# Reshaping a minibinder against staphylococcal Asp3

The starting design is a 69-residue, three-helix minibinder that sits across a helix and a neighbouring group of strands on Asp3, a protein of the Staphylococcus accessory Sec system. Every structure and every effect on binding described here is computed rather than measured.

Target sequence: MQTKYAMPILWRNTNKETYQHGSRIQFHSNGTYFENQLMPSGLQIHLWTMTTQFDQDGCTPNLPILKRGGHYRLIFEVEAHPVESVYFILTFYRKNDTKIKQLMMNHGPKDFEYPKEAYRYDIRMMNASCHRLTFKRMVLTEVQLNDDIQPTLACYDDMVKQVNHIIQRTRALQNANSF

Starting design: SPLSPIKAFLREEFREAVEEAARIAEREGERAASRYLVEAFLEPGIDEEYFKDFLDVLRELLEEIVRRQ

In silico complex, binder last:
């Protein structure tokens, strides 16, 4: 059975990956309030992980299972104060837990491909000087390919060229500073 | 400022990959190192501001590696 639904992702409890030191967290039916005036920037507020069927023991999975090679859209229904004071990191892993790719997202909607090599993924909400926020949900939907690669900034080859230019210039500086 | 947290994040999450890219450049050349970083952290159509910050952090981390040698 192939169905395409919006898959809501909620924040309904704390866990060991939730930043609780000095935090006030209130879980409501329409969203979750988080407040902390002392949390350093760059630290993790909360982590959502994928729970496999073999790990299920009365627990509801945090993140849905995705199709390898599938294309998805992630939407964030989060209000942070100040604006843009939280960001999200989406990380994909191989079976041996090495990272395939990390994507940083500070607002949505954002499209991504679930890598063909991916075994699992997680989503982290990160602090960037947030005083308080209301987390309603994230929403994942499967999307159809409209086009192949669409270069709004740079094509793949151009990105490689720009990265290569920086590496070359830095190595040239190394050679210039040698005795 | 809204760009400082993004750059701070990239410096933390990116450092290990940049060190690996430096090792790849020594073994397999700079083009191979460039492909490694692009495949690990970028996608076509990535946000222009993110790509600019990515390049800035890459340069800063590479310069730090050079200074340590």

Binder helices 2 and 3 lie along the target helix, where V38, F51, L55 and L62 cover a nonpolar stripe that includes target M159, V163, I166 and I167. Helix 1 reaches the strands, setting F9 against target Y87, I89 and M104. The end of helix 2 and the loop after it run beside target K101 to M104.

## The target helix and the strand edge

The first mutant, V66->A, ranks level with the starting design. Near the end of helix 3, either side chain rests against target Q174, so valine's extra methyl groups appear to add little. V66 stays.

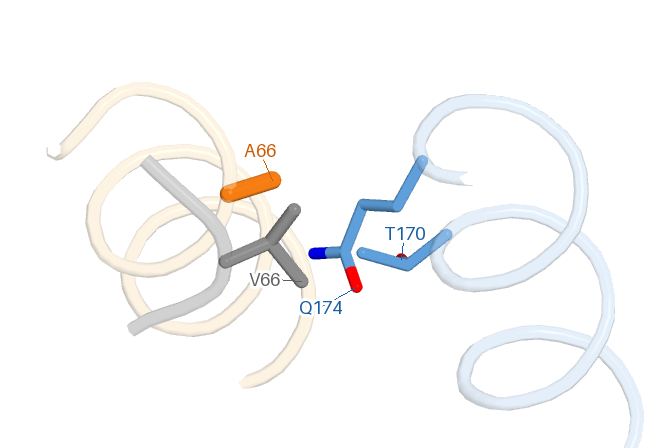
V66->A beside target T170 and Q174, with the old side chain gray, the new one orange and target residues blue. Throughout, dashed lines are the polar contacts of just the one model drawn; the discussion ignores those that don't recur across predictions.

Made together, E30->D and P44->S rank higher, and this mutant becomes the current lead. At the start of helix 2, the shorter aspartate keeps the salt bridge to target R171 and the contact with I167 but lets go of Q168. At the other end, proline lay against target Y156, whereas serine only grazes Q102.

The binder shifts, losing backbone hydrogen bonds to target K101 and Q102, while its L42 reaches target Y156 and its E49 pairs with target K110. Removing proline frees a backbone NH and may help this segment settle differently, but the two replacements cannot be credited separately.

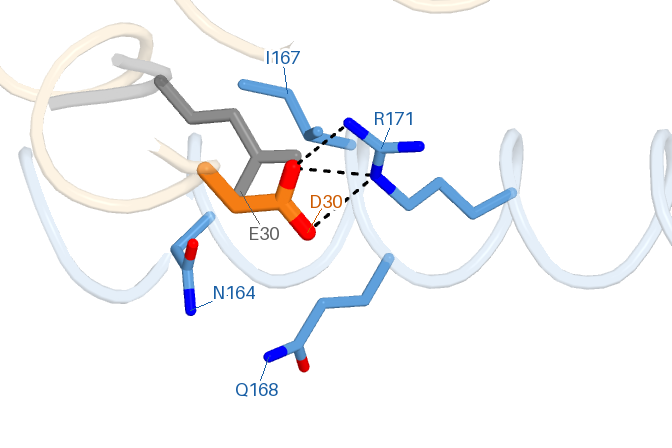
E30->D with target N164, I167, Q168 and R171.

## Helix 1 and the face of the strands

E12->H leaves the ranking essentially unchanged and is not kept. Neither side chain at this helix 1 position holds a lasting contact with the target. Elsewhere, the links from binder E49 to target K110 and from binder Y50 to target M104 disappear without evident cost.

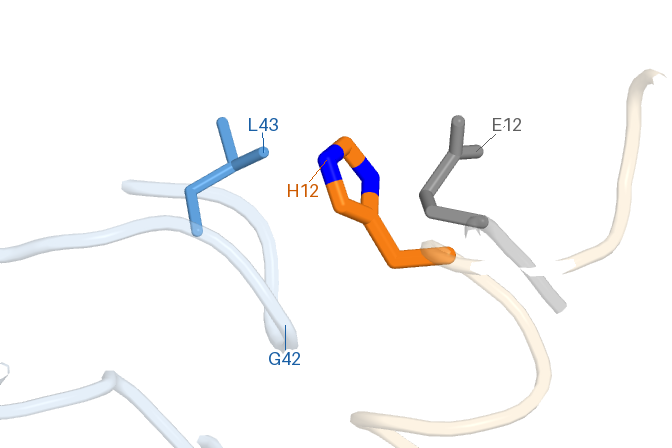
E12->H near target G42 and L43.

The pair F9->T and A25->E also ranks alongside the current lead, which stays in place. Threonine retains phenylalanine's contact with target M104 but not with I89. Further along helix 1, where alanine only brushed target R171, glutamate forms a salt bridge with it and leans on I167. A loss may be cancelling a gain, or both replacements may matter little.

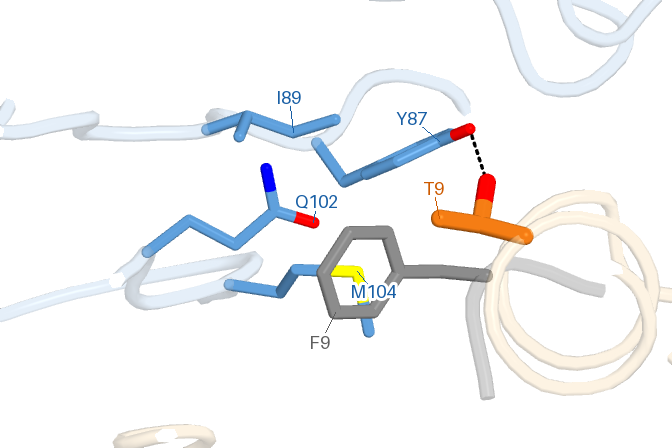
F9->T facing target Y87, I89, Q102 and M104.

With A8->I, the design ranks neither higher nor lower, so alanine remains. A8 has no stable partner, while isoleucine reaches from helix 1 to target S41, Y87 and A128. The contacts do not explain why this added packing brings no benefit.

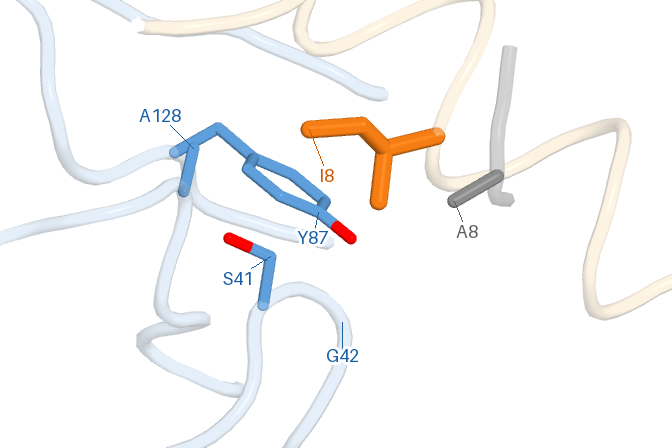
A8->I among target S41, G42, Y87 and A128.

F9->M ranks higher and is carried forward. In the preceding lead the ring lies on target I89 and M104; methionine turns instead to Y87 and N106. Its neighbours on helix 1 find new partners too, with P5 on target S85, A8 on target A128 and E12 on target S41. The flexible, nonpolar chain probably lets the helix seat in a way the rigid ring does not.

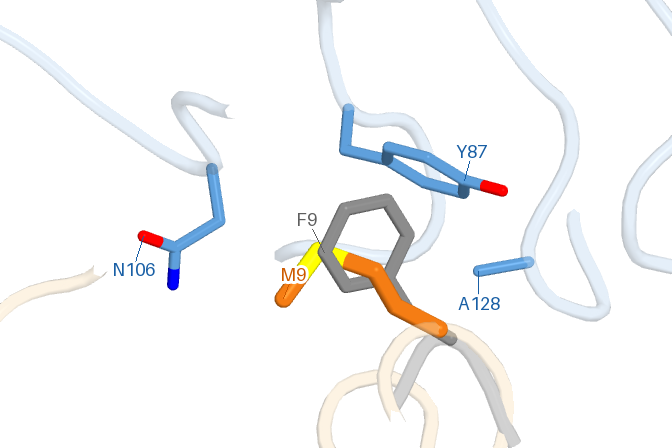
F9->M with target Y87, N106 and A128, the old binder superimposed on the new pose.

At the same position, M9->W ranks lower. Tryptophan spreads over target Y87, I89, Q102 and M104, but the binder moves and gives up the recently acquired contacts with target S85, A128 and S41. How the whole helix sits seems to matter more than how much one side chain covers, and methionine is retained.

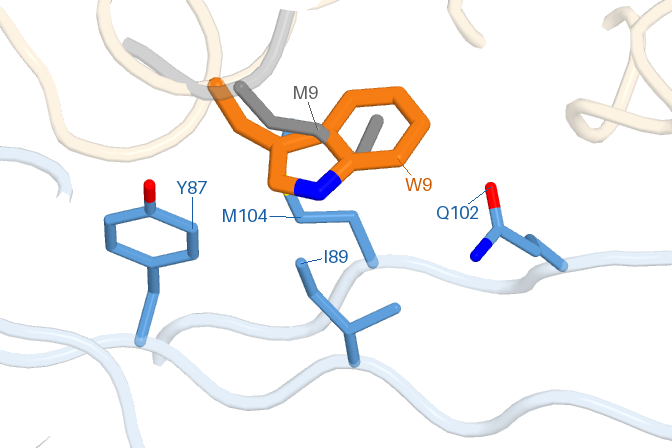
M9->W with target Y87, I89, Q102 and M104, the old binder overlaid on the new pose.

## The binder loop and its flanking helices

E48->D, in the loop between helices 2 and 3, ranks below the current lead. Glutamate lies against target M159, which aspartate can hardly reach. Since the charge is the same, the missing methylene group is the likely cause: even an acidic side chain can contribute packing through its carbon stem.

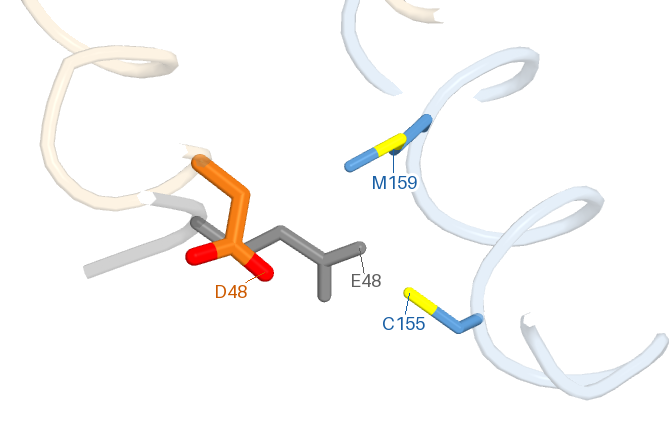
E48->D beside target C155 and M159.

Next door, D47->A ranks far lower. Aspartate makes a hydrogen bond to target H107 and a salt bridge to target K110, and alanine can make neither. A new backbone hydrogen bond to target M104 evidently does not compensate. Helix 1 also loses its hold on target A128, N106 and S41, suggesting that the carboxylate helps position more than the loop.

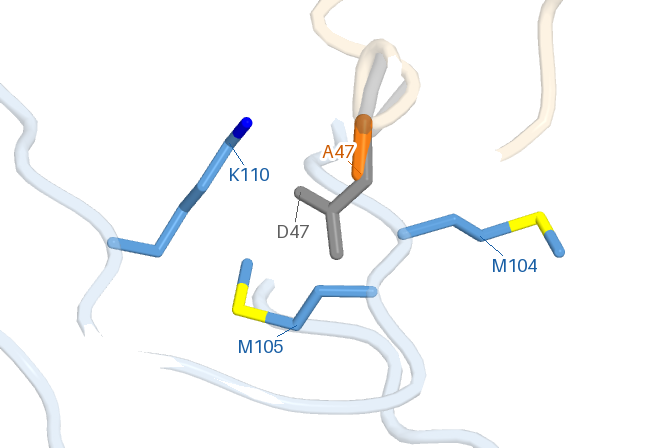
D47->A with target M104, M105 and K110, the old binder superimposed on the new pose.

The mutant combining E39->L and E48->G falls far below the current lead. On helix 2, E39 both touches and hydrogen-bonds to target Y156, whereas leucine has no polar tip and scarcely meets the ring. Glycine removes the loop contact with target M159 and probably loosens the backbone. The pose changes, and either replacement could be responsible, although the result for E48->D suggests that position 48 contributes.

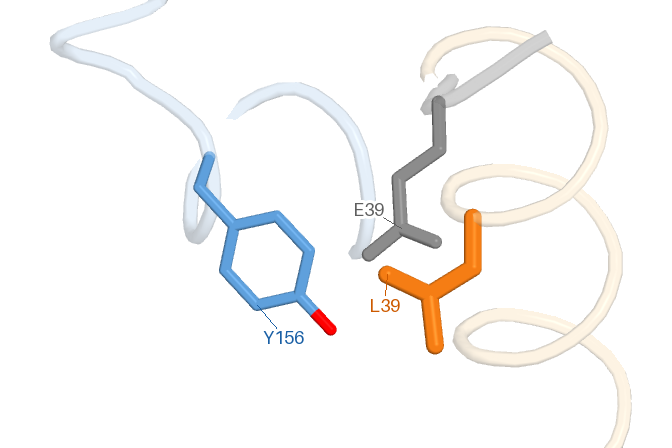
E39->L next to target Y156.

I46->E with V66->L likewise ranks much lower. In the loop, isoleucine's nonpolar packing against target M104 gives way to a hydrogen bond with that residue's backbone. On helix 3, leucine adds target T170 and R171 to the existing Q174 contact, and the binder shifts. Placing a charge beside methionine is a plausible cost, but the extra bulk at position 66 cannot be excluded.

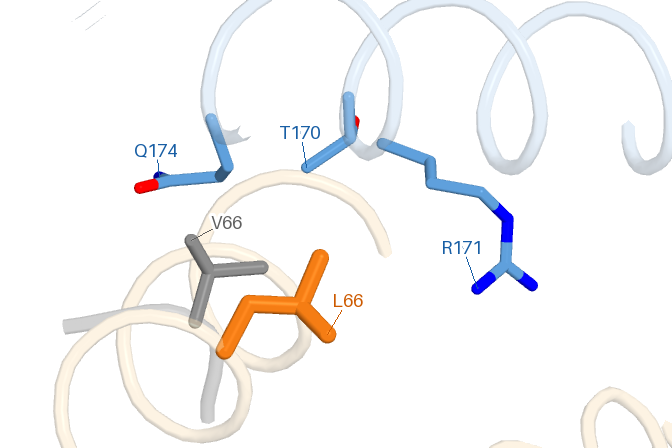
V66->L with target T170, R171 and Q174, the old binder overlaid on the new pose.

R35->M and L55->G together send the design far down the ranking. Methionine on helix 2 meets target V160 just as arginine does. On helix 3, however, L55 covers target Q162 and V163, while glycine makes only a glancing contact with I166. Glycine is the likelier culprit, since it removes packing and tends to destabilize helices, though it is not tested alone.

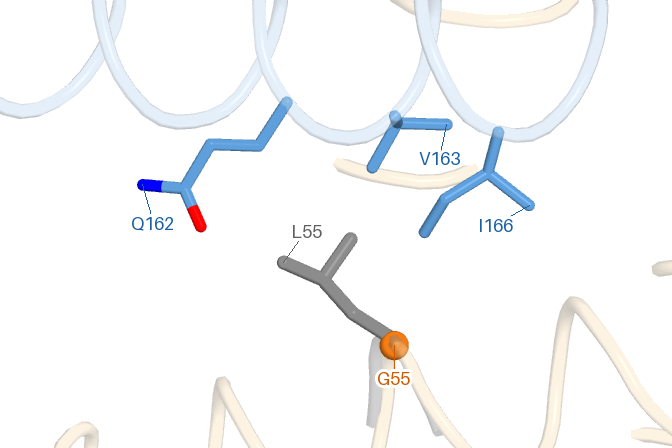
L55->G opposite target Q162, V163 and I166.

Back in the loop, D47->T ranks far lower than the current lead. Threonine just brushes target N106 and keeps neither the H107 hydrogen bond nor the K110 salt bridge. Helix 1 loses the same contacts as it does with alanine here. A small polar group is apparently no substitute for the negative charge.

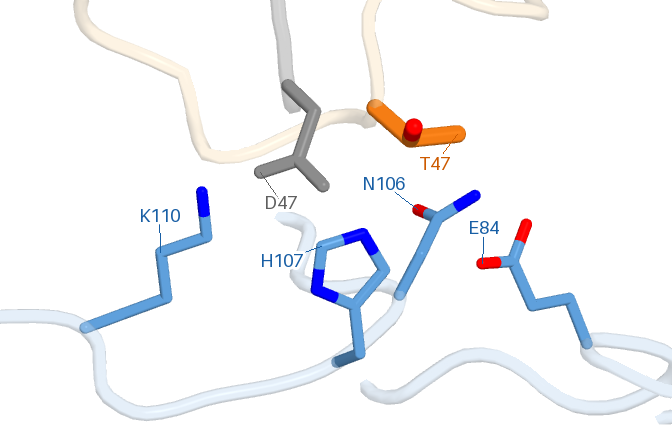
D47->T amid target E84, N106, H107 and K110.

D30->E and S44->P, which restore two starting residues, rank much lower. Glutamate regains its hydrogen bond to target Q168. In the current lead, though, S44 pairs backbone to backbone with target M104; proline, which has no amide hydrogen, loses that pairing and sits against target T152. The binder moves, and helix 1 sheds contacts. The lost pairing is an attractive explanation, but again both positions change at once. D30 and S44 stay.

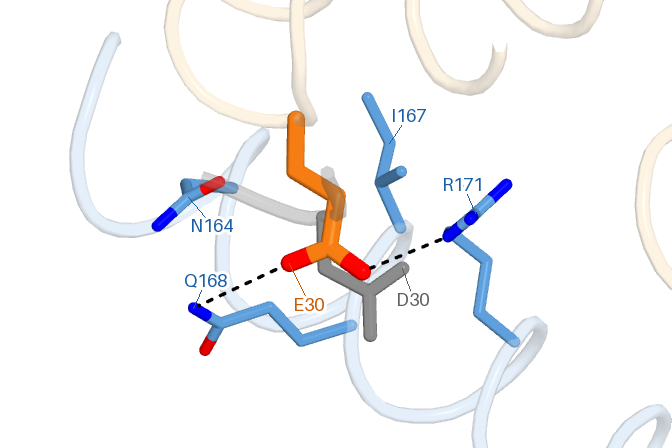
D30->E with target N164, I167, Q168 and R171.

## The patch around target S41 and the nonpolar stripe

E12->H combined with S44->N ranks higher, and both enter the current lead. Glutamate rested against target S41 and G42; histidine stays on G42 and hydrogen-bonds to its backbone. Asparagine preserves serine's packing and backbone pairing with target M104, while binder M9 leaves target N106. Histidine made no difference earlier, when position 12 had no stable contact, so it may benefit from the reseated helix 1. Asparagine could equally contribute.

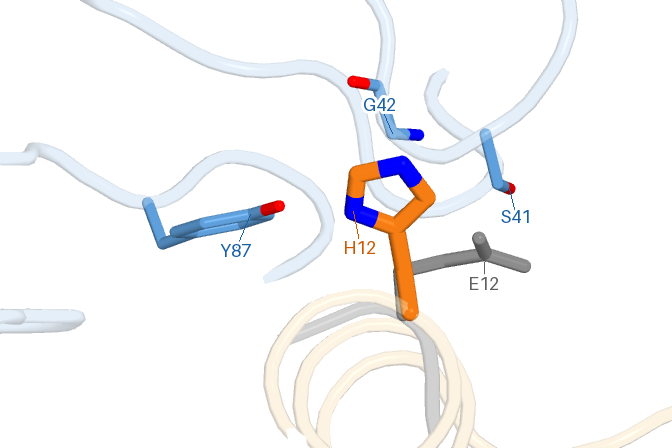
E12->H beside target S41, G42 and Y87.

On helix 3, L58->R ranks far lower and is dropped. Leucine sits against target V163, whereas arginine moves to target I167, and binder L62 loses its own contact there. A long, charged side chain seems poorly suited to this nonpolar stripe and may displace its neighbour.

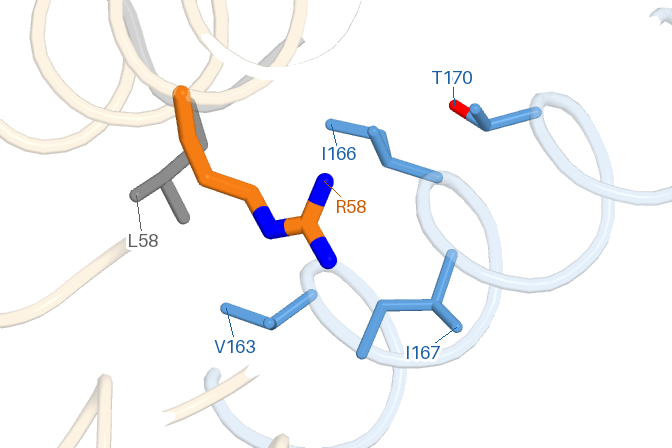
L58->R along target V163, I166, I167 and T170.

A8->I, now in a lead carrying M9, H12 and N44, ranks higher and is kept. Both side chains touch target A128, but the branched isoleucine presumably fills the space more fully. Binder H12 also settles against target S41 and moves its hydrogen bond from the backbone of G42 to that of S41. The same replacement was neutral before, so its value appears to depend on the surrounding residues.

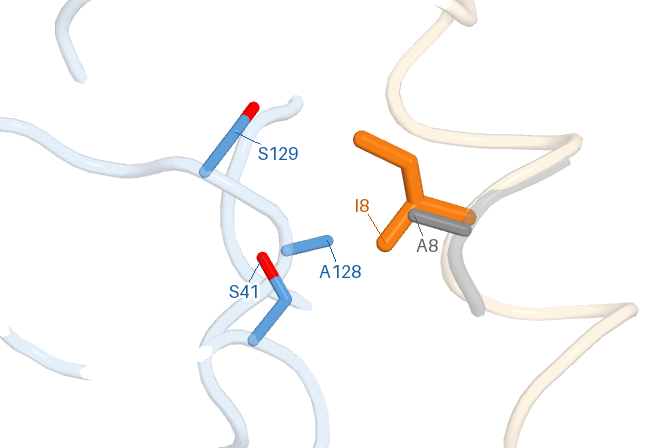
A8->I with target S41, A128 and S129.

## The interface as a whole

This last mutant is the best design of the run. It carries A8->I, F9->M, E12->H, E30->D and P44->N, ranks far higher than the start, and has a confidently predicted interface.

Final design: SPLSPIKIMLRHEFREAVEEAARIAEREGDRAASRYLVEAFLENGIDEEYFKDFLDVLRELLEEIVRRQ

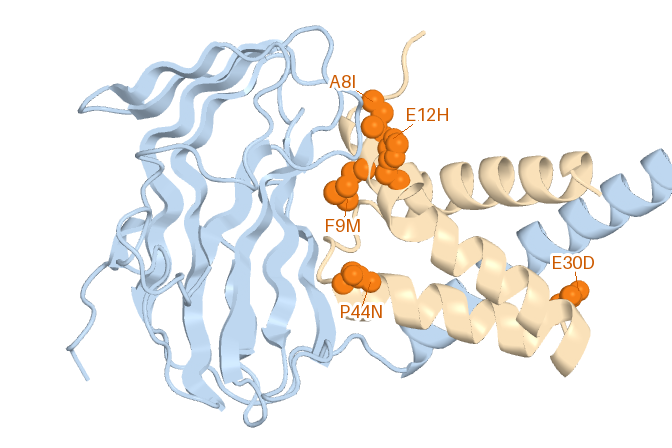
The final complex, with the target pale blue, the binder pale orange and side chains that differ from the start shown as orange spheres.

Along the target helix, the predictions favor nonpolar cover from M159 to I167, supplied by binder V38, L42, F51, L55, L58 and L62. Acidic binder residues border this core: D30 pairs with target R171, E39 hydrogen-bonds to target Y156, and E48 is long enough to lie against target M159. Position 66 accepts alanine as readily as valine.

Near the strands, they favor aspartate at binder position 47, facing target H107 and K110, together with a nonpolar residue at 46 and a residue at 44 whose backbone can pair with target M104. On helix 1, the preferred combination is branched isoleucine at 8, flexible methionine at 9 and hydrogen-bonding histidine at 12.

The predictions argue against a bulky ring at 9, an uncharged residue at 47, a shorter side chain at 48 and arginine at 58. On the less direct evidence of paired replacements, they also disfavor leucine at 39, proline at 44, a charge at 46 and glycine at 55.